Supplementary note: sequence changes in a three-helix minibinder against a chalcone isomerase family protein from Catenovulum sediminis

The target is a chalcone isomerase family protein from Catenovulum sediminis, and the sequence used may be one domain of it: MKLLLIFLSIFCLSIGQAEENAKTLTTDTHPEKFWQFVQPTGRAQLKVLFWQVYDAWYYQTNSQQALRLRYLRDFSKNELIKETLQQWKRMELYTDSHQKWLDQLVYIWPDISAGDELTLLIDAQASSYFFYNNQLIGSISAQNFGQDFLMIWLGEEAEYPDVRDQLLGHKSK
The binder is a minibinder of 66 residues, and its starting sequence is: SPLELWKALSKEEKRMFEVQKKLYEKVKRELKKRGVSEEKLEKLEERFKDYFSYQMSAIVAEKEGQ

Predicted structure:
């Protein structure tokens, strides 16, 4: 009787440890699946006048953040890079480091077709990973890149404050 | 495309169109209250989309001609 209970306890602990390890492994080693395991903090759609541009989801845990964009229109990678540069300049964040990151993004980002997704994941070590339609396409390990990129949507100077507030989980009009 | 035109606008020009869009939404709500049909409201909206696109295009063309 005692020996059977001891084996069951060890077996249950091993199953629990294996399940927790598998969940951690999926999140940390397969960041492309992060948004399958984390509830979004918020969701928004960017509209410009009458035209819908993208859907967005923001995800956060204690140590990780993700921004998932589903584009509703076509964009070239050059348009995405130009927009990023203009946003960082508008926010007075643009430096030589930002230019080096833009030069890297030229080799990471694809052209976007309507329906495509581009996702940023910032891991616990502040490394940034980009996913195109759930496939890893590149990374930037610089500690400040991910937060400076997220500030475009989530910062106090975000161009679209209603989108920011929705992504942060605040009620919007 | 209208988004390419939008990106070429200054901050002040963008604000001008946003103000006009808000005014349009107010007018649309008043027309709804007065019983204007959804079909007529849809036609009105298409005319405003074309007008906004035309005005943005004219502004961008003026900048490129300078």
């Amino acid at each position: 009787m005692k020996l059977l209970l001891i084996f069951l306890s060890i077996f249950c602990l091993s199953i629990g440890q294996a399940e927790e390890n598998a969940k951690t492994l999926t999140t940390d080693t397969h960041p492309e699946k992060f948004w399958q395991f984390v509830q979004p903090t918020g969701r928004a759609q960017l509209k410009v006048l009458f035209w819908q541009v993208y859907d967005a989801w923001y995800y956060q845990t204690n140590s990780q953040q993700a921004l998932r964009l589903r584009y509703l229109r076509d964009f070239s990678k050059n348009e995405l890079i130009k927009e990023t540069l203009q946003q960082w300049k508008r926010m007075e964040l643009y430096t030589d480091s930002h230019q080096k990151w833009l030069d890297q993004l030229v080799y990471i980002w694809p052209d976007i077709s309507a329906g495509d997704e581009l996702t940023l994941l910032i891991d616990a070590q502040a490394s940034s990973y980009f996913f195109y339609n759930n496939q890893l396409i590149g990374s930037i390990s610089a500690q400040n890149f991910g937060q400076d990129f997220l500030m475009i949507w989530l910062g106090e100077e975000a161009e679209y404050p209603d989108v920011r507030d929705q992504l942060l989980g605040h009620k919007s009009k | 495309s209208p988004l390419e035109l939008w990106k070429a606008l200054s901050k002040e020009e963008k604000r001008m169109f946003e103000v006009q869009k808000k005014l349009y939404e107010k007018v649309k709500r008043e027309l709804k209250k007065r019983g204007v049909s959804e079909e007529k409201l849809e036609k009105l909206e298409e005319r405003f989309k074309d007008y906004f696109s035309y005005q943005m295009s004219a502004i961008v063309a003026e900048k490129e001609g300078q």

The site on the target centers on a strand carrying K47, V48, L49, W51 and V53, with F50 in a loop position among them. Around it lie R73 and F75 in a loop, E79 and E83 on a helix, and E159 and Y160 in another loop. The site is therefore greasy and aromatic in the middle, with charged residues at its edges. The binder covers it with three helices. In helix 1, P2 packs on W51, L3 on V48, V53, R73 and F75, and W6 on V48 and L49, with a hydrogen bond from W6 to Y160; E4 sits near E79, which has the same charge. In helix 2, K14 forms a salt bridge with E159, F17 packs on L49, K21 packs on L49 and F50 and hydrogen-bonds to the backbone of L49, and Y24 packs on F50. In helix 3, E45, K49 and F52 gather around F50, F52 also reaches L49, and M56 rests on L49 and W51.

Nothing here has been measured: the structures are modelled, and each effect comes from comparing how a structure prediction model scores the interfaces. Each trial is compared with the best design so far, and a change is kept only if the computed result improves on it.

Trial 1 makes the change S1D, at the loop residue that opens the binder chain. The changed design is far more likely to bind, by the model, and becomes the best design so far. The original S1 has no lasting contact with the target. D1 forms a salt bridge with the target's R73, although it also sits near E79, a like charge. The likely reason for the gain is the new pairing of opposite charges with R73.

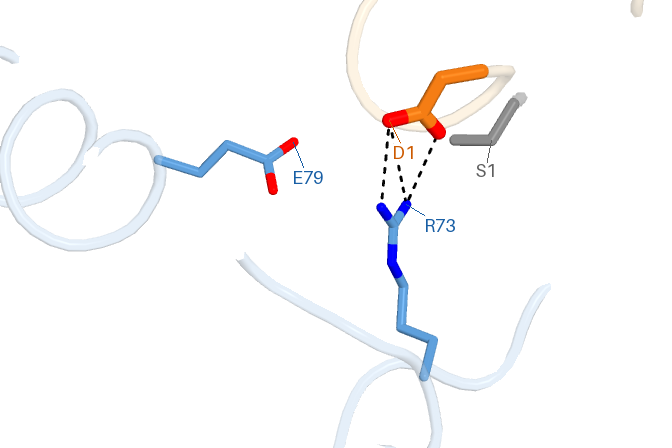
Close-up of S1D with the target's R73 and E79, showing the old side chain in gray, the new one in orange and the target's residues in blue. In every panel, a dashed line is a polar contact in that particular model; some don't hold up in repeat predictions, and the text doesn't count them.

Trial 2 makes the change E45L, in helix 3. This variant is less likely to bind, by the model, so E45 stays. Both side chains pack on the target's F50, so the contact at this position does not explain the drop. Elsewhere, the binder's W6 loses its hydrogen bond to Y160, and K21 loses its bond to the backbone of L49. Why a change in helix 3 should disturb them is not clear from the contacts.

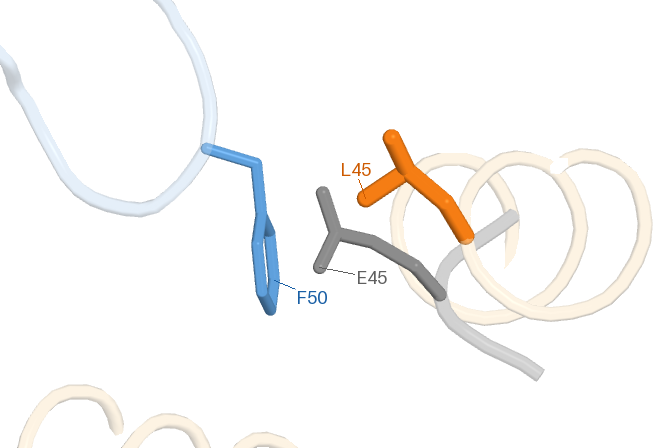
Close-up of E45L with the target's F50.

Trial 3 combines K14H in helix 2 with F52Q and S53Y in helix 3. Together they give a design that is less likely to bind, by the model, and none is kept. K14 loses its salt bridge with the target's E159, since H14 has no lasting contact. Q52 keeps only marginal contact with L49 and F50, where F52 packs well, and Y53 does not hold even the slight contact S53 has with W51. The hydrogen bonds of W6 and K21 and the packing of K7 on E83 also go. A polar side chain in place of an aromatic one on a greasy surface may be part of the cause, but the three changes cannot be separated.

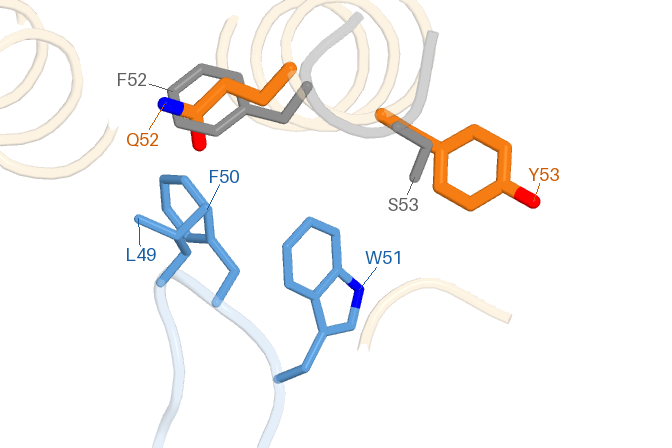
Close-up of F52Q and S53Y with the target's L49, F50 and W51.

Trial 4 combines F17W in helix 2 with F48V and F52R in helix 3. The outcome is a design far less likely to bind, by the model, and the best design so far is unchanged. Before the changes, F17 packs on the target's L49, F48 on F50, and F52 on both. Afterwards the model no longer places the binder with confidence, so the new contacts cannot be read. All three changes alter the aromatic cluster over L49 and F50, which may be why the pose is lost, but no one of them can be singled out.

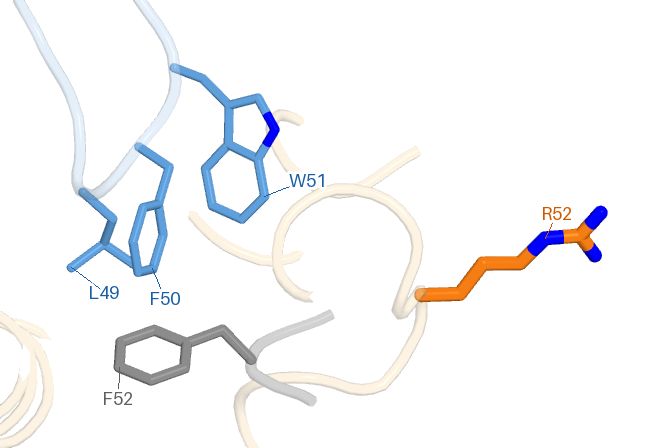
Close-up of F52R, with the variant laid onto the earlier design's pose, and the target's L49, F50 and W51.

Trial 5 makes the change P2E, at the start of helix 1. By the model, the design becomes far less likely to bind, and P2 is retained. P2 packs on the target's W51. E2 still does so and even adds a salt bridge with R73, yet K49 of the binder loses its own packing on W51. The extra salt bridge evidently does not pay for the change; one possible reason is that a charged side chain suits the face of W51 less well than a nonpolar one.

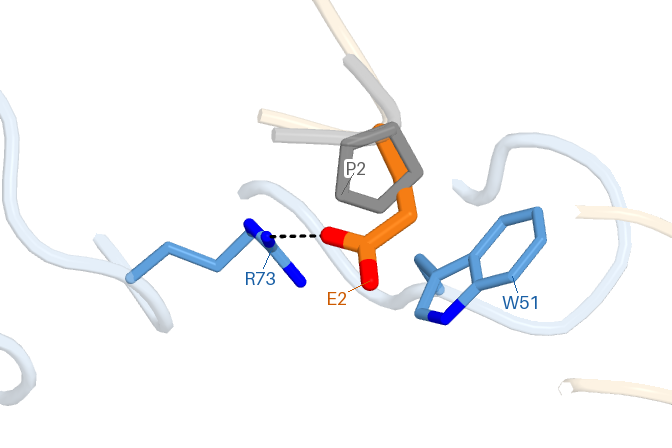
Close-up of P2E with the target's W51 and R73.

Trial 6 makes the change D1E, which keeps the negative charge at the first residue but lengthens the side chain. The longer version is far less likely to bind, by the model, and D1 remains. D1 holds a salt bridge with the target's R73, whereas E1 only grazes that residue. Charge alone is therefore not enough here, and the shorter acid seems to fit the available space better.

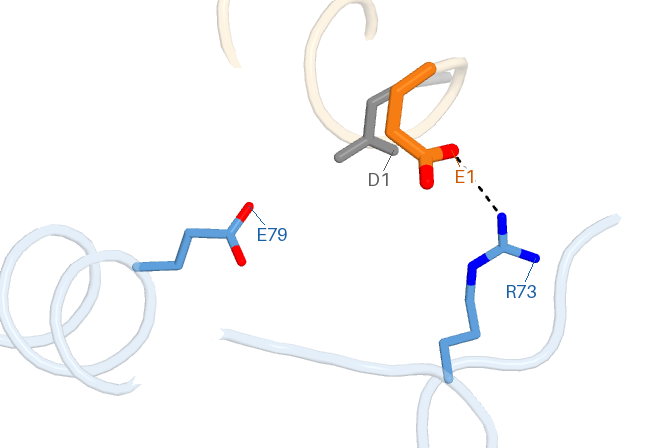
Close-up of D1E with the target's R73 and E79.

Trial 7 makes the change K49M, in helix 3. It yields a design less likely to bind, by the model, and K49 stays in place. Both side chains pack on the target's F50 and W51, so the listed contacts do not account for the loss. The plain difference is charge: K and M are similar in length, but only K is positive, and that may matter beside two aromatic rings.

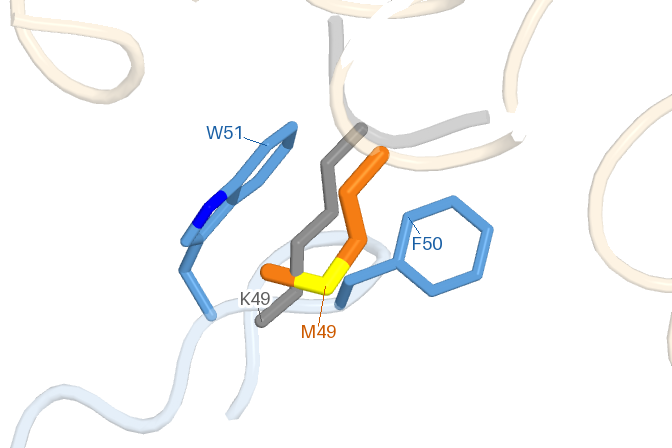
Close-up of K49M with the target's F50 and W51.

Trial 8 makes the change L3N, in helix 1. With it the design is far less likely to bind, by the model, and L3 is kept. L3 packs among the target's V53, R73 and F75. With N3 the model gives no dependable pose, so there are no new contacts to compare. A polar side chain facing a largely nonpolar pocket is the probable cause.

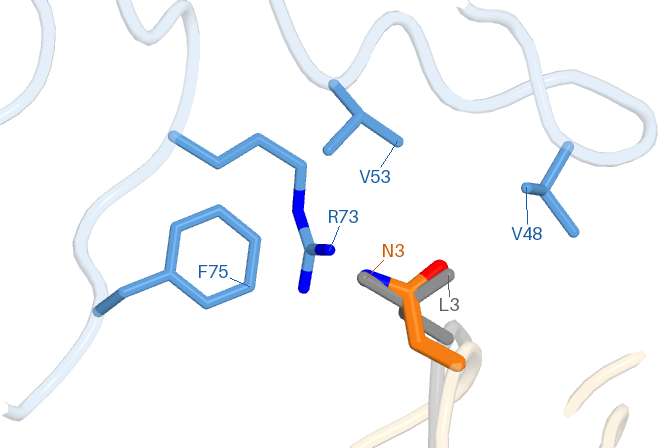
Close-up of L3N with the target's V48, V53, R73 and F75.

Trial 9 makes the change E45K, reversing the charge at this helix 3 position. The design is less likely to bind, by the model, and E45 is retained. K45 packs on the target's F50 just as E45 does, and the only listed loss is the packing of the binder's K7 on E83. As with E45L, the direct contact survives while the prediction worsens, and the contacts do not show why.

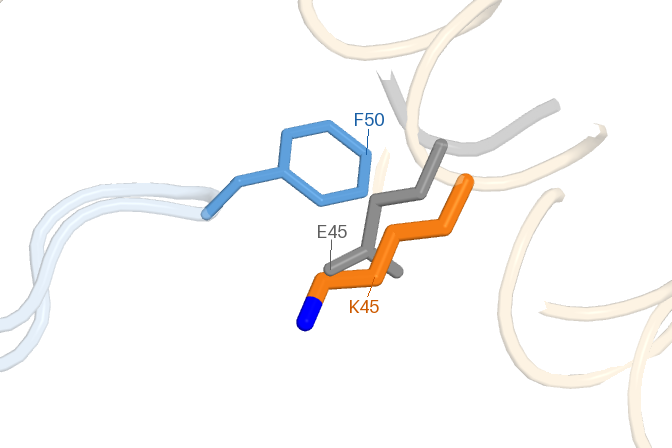
Close-up of E45K with the target's F50.

Trial 10 combines F17H in helix 2 with F48Y and F52L in helix 3. This set leaves the design far less likely to bind, by the model, and is not carried forward. All three new side chains still touch what the old ones touched: H17 packs on the target's L49, Y48 on F50, and L52 on both. The losses lie nearby, in the hydrogen bond from K21 to the backbone of L49 and the packing of K49 on W51. The new side chains may fill the space around L49 and F50 less well, but the trial cannot say which one matters most.

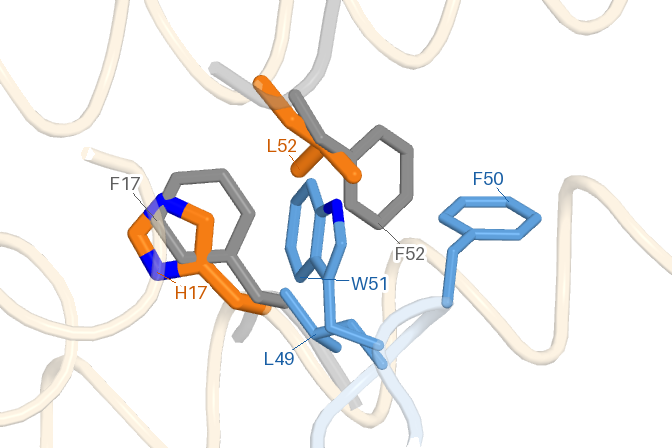
Close-up of F52L and F17H with the target's L49, F50 and W51.

Trial 11 makes the change F52L on its own. Here too the design is less likely to bind, by the model, and F52 stays. F52 packs on both L49 and F50 of the target, while L52 keeps only F50. The smaller side chain, without an aromatic ring, probably covers less of the surface.

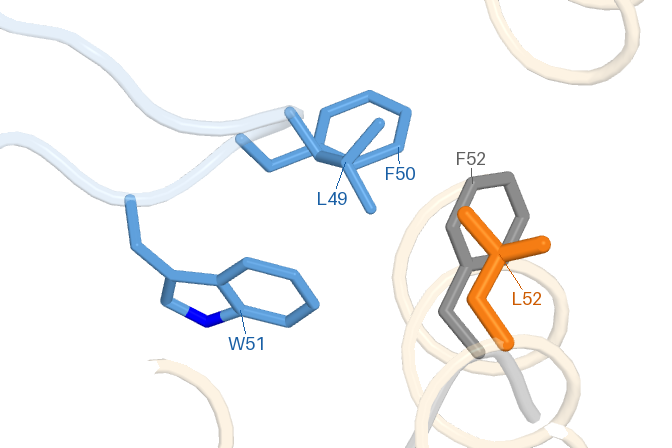
Close-up of F52L with the target's L49, F50 and W51.

Trial 12 combines P2G in helix 1, Y24H in helix 2 and K49R in helix 3. The combination is far less likely to bind, by the model, and all three are dropped. G2 has almost no contact with the target's W51, H24 loses the packing of Y24 on F50, and R49 keeps F50 but leaves W51. L3 and W6 shift onto W51, but L3 gives up V53, W6 its hydrogen bond to Y160, and K14 its salt bridge with E159. Lost packing around W51 and F50 is a likely factor, though its share cannot be divided among the changes.

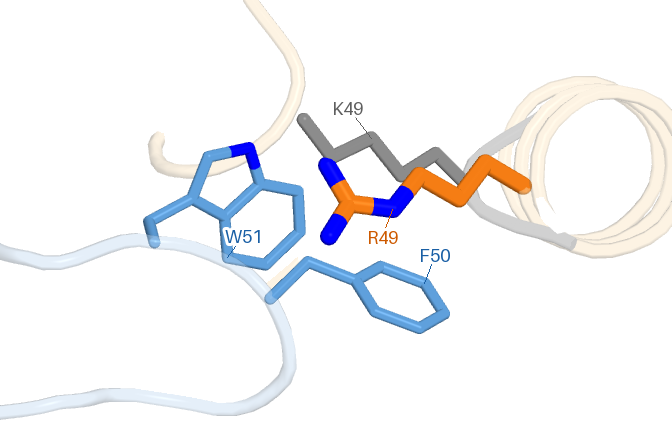
Close-up of K49R with the target's F50 and W51.

Trial 13 makes the change W6M, in helix 1. The effect is large: the design is far less likely to bind, by the model, and W6 is retained. M6 still packs on the target's V48 and L49, but the hydrogen bond from W6 to Y160 is gone, as is the salt bridge between the binder's K14 and E159. M is nonpolar and smaller than W, so it probably cannot replace both the bulk and the hydrogen bond.

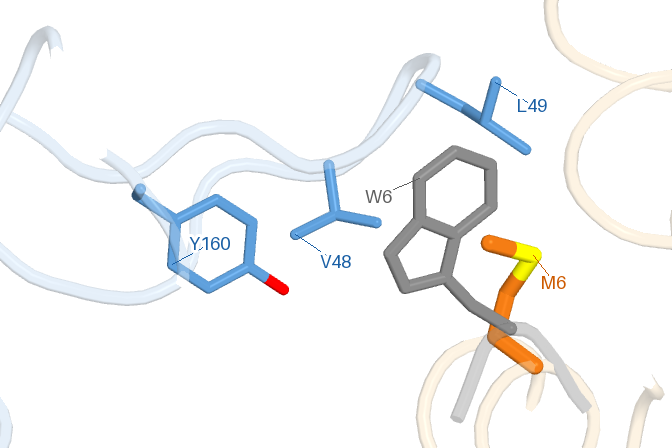
Close-up of W6M with the target's V48, L49 and Y160.

Trial 14 combines K7S in helix 1 with E45L and F48Y in helix 3. The resulting design is less likely to bind, by the model, and K7, E45 and F48 all stay. K7 packs on the target's E83 and forms a salt bridge with it; S7 instead hydrogen-bonds to E83 and Q86. L45 and Y48 both keep their packing on F50. E45L is also unfavorable alone, so it may contribute here, but the parts played by K7S and F48Y remain open.

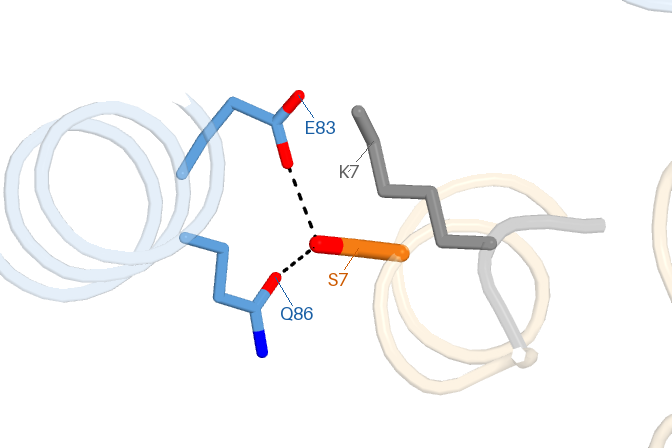
Close-up of K7S with the target's E83 and Q86.

Trial 15 makes the change K21E, in the middle of helix 2. The design is less likely to bind, by the model, and K21 is kept. K21 lies near the target's K47, a like charge, but packs on L49 and F50 and hydrogen-bonds to the backbone of L49. E21 keeps the packing and removes the like charge, and the binder's E25 gains a salt bridge with K47, yet the bond to L49 is lost. That lost hydrogen bond is the likeliest reason for the decline.

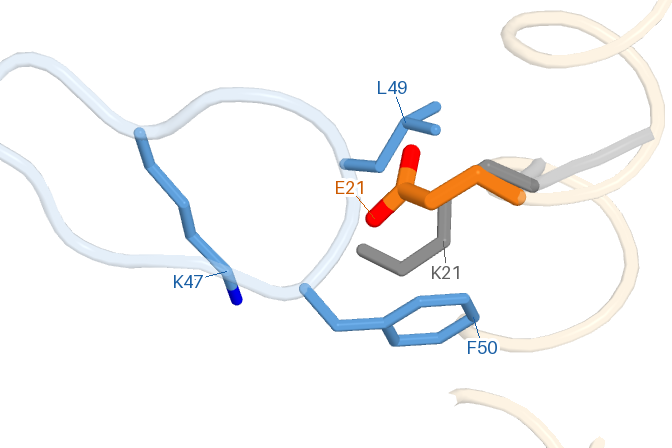
Close-up of K21E with the target's K47, L49 and F50.

Trial 16 makes the change K21Y, at the same position. This time the design is more likely to bind, by the model, and Y21 is carried forward in the best design so far. Y21 keeps the packing on the target's L49 and F50 and the hydrogen bond to the backbone of L49. It also replaces the like charge near K47 with a hydrogen bond to that residue. An aromatic side chain with a polar hydroxyl group seems well suited to a spot that is both greasy and polar.

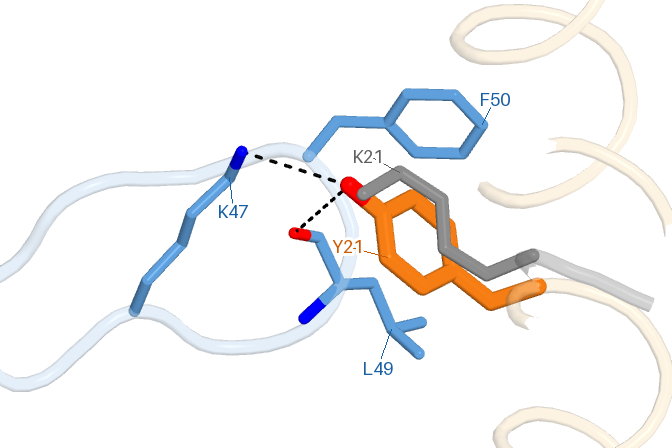
Close-up of K21Y with the target's K47, L49 and F50.

Trial 17 combines L3I, E4L and K7M, all in helix 1. The trio is more likely to bind, by the model, and all three changes are carried forward. I3 keeps the target contacts of L3 (V48, V53, R73 and F75) and adds W51. L4 packs on E79, where E4 had faced a like charge. M7 gives up the salt bridge of K7 with E83 but packs on both F75 and E83. More nonpolar contact and less repulsion near E79 could both help, but the three changes are not tested apart.

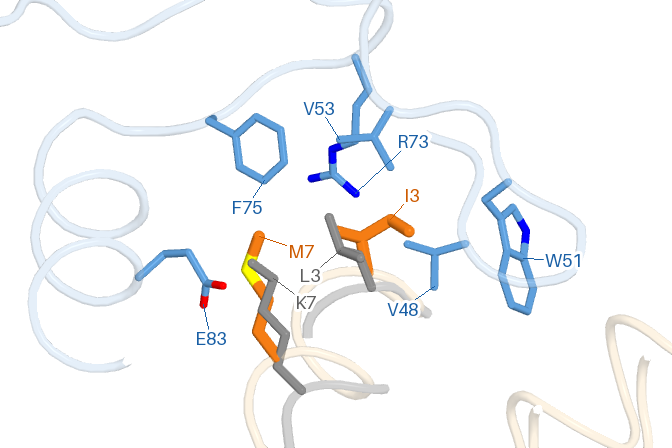
Close-up of L3I and K7M with the target's V48, W51, V53, R73, F75 and E83.

Trial 18 makes the change K14A, in helix 2. The design is less likely to bind, by the model, and K14 is retained. The salt bridge from K14 to the target's E159 disappears, since A14 has no lasting contact, and the binder's Y21 loses its hydrogen bond to K47. A is short and uncharged, so the missing charge pair is the probable cause.

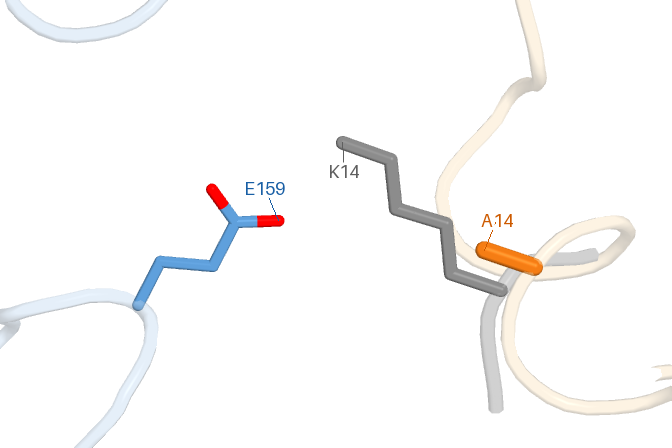
Close-up of K14A with the target's E159.

Trial 19 makes the change K49H, in helix 3. It produces a design less likely to bind, by the model, and K49 stays. H49 packs on the target's F50 and W51 as K49 does and adds a hydrogen bond to W51. Against that, F17 loses its packing on L49 and Y21 its hydrogen bond to K47. These losses elsewhere may outweigh the local gain.

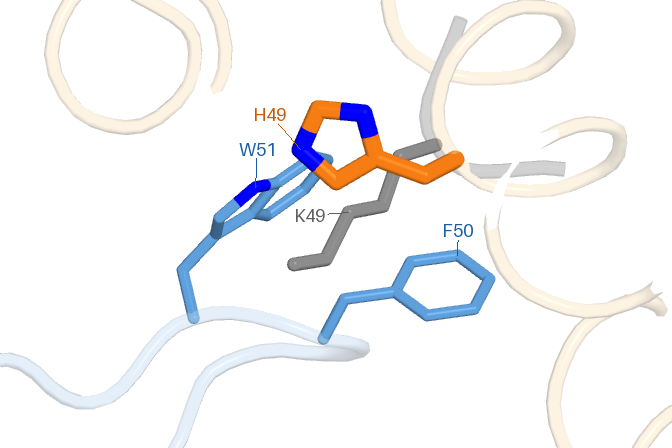
Close-up of K49H with the target's F50 and W51.

The best design overall is the one from trial 17. It carries S1D, L3I, E4L, K7M and K21Y, and it is far more likely to bind than the starting design, by the model, with a confidently predicted interface. Its sequence is: DPILLWMALSKEEKRMFEVQYKLYEKVKRELKKRGVSEEKLEKLEERFKDYFSYQMSAIVAEKEGQ

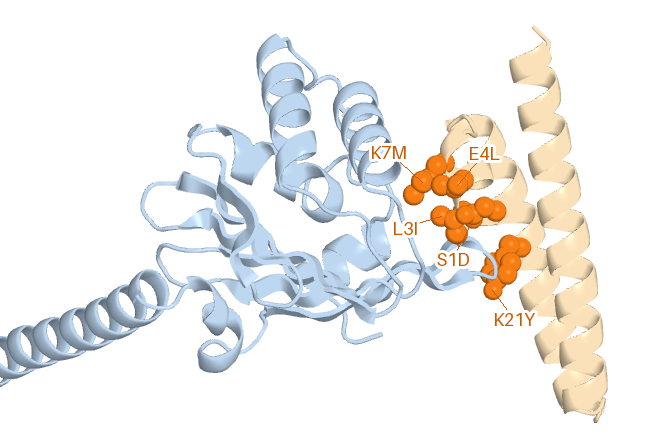
The whole final complex, with the target in pale blue, the binder in pale orange and the side chains that differ from the start as orange spheres.

Taken together, the predictions favor a binder that covers the target's greasy strand and meets the charges at its edges. At position 1 they favor a short acid, D, which pairs with R73; the longer E loses that pairing. Position 2 favors the small, nonpolar P against W51: E is unfavorable there even with a new salt bridge, and G does poorly as part of a combination. Position 3 calls for a branched nonpolar side chain, L or I, among V48, V53 and F75, and N is strongly disfavored. Nonpolar L4 and M7 accompany a gain beside E79, F75 and E83, but only together with I3, so their separate value is unknown.

Position 6 favors W, which combines bulk over V48 and L49 with a hydrogen bond to Y160. Position 14 favors a positive K opposite E159. Position 21 favors a side chain that packs on L49 and F50 while holding the backbone of L49, and Y does this better than K by also bonding to K47. In helix 3, F52 is favored over the smaller L. Replacing F17, F48 or Y24 is only tried in combinations, all of them unfavorable, so keeping these aromatics is the cautious choice rather than a proven need. K49 is favored over M and H, and E45 over L and K, although the direct contacts do not fully explain either preference.

What the predictions advise against is a polar side chain in the pocket around V53 and F75, the loss of charge opposite E159, and the trimming of aromatic bulk over L49 and F50. They also suggest that one new salt bridge or hydrogen bond is a poor guide by itself, since P2E and K49H each gain one and still come out less likely to bind.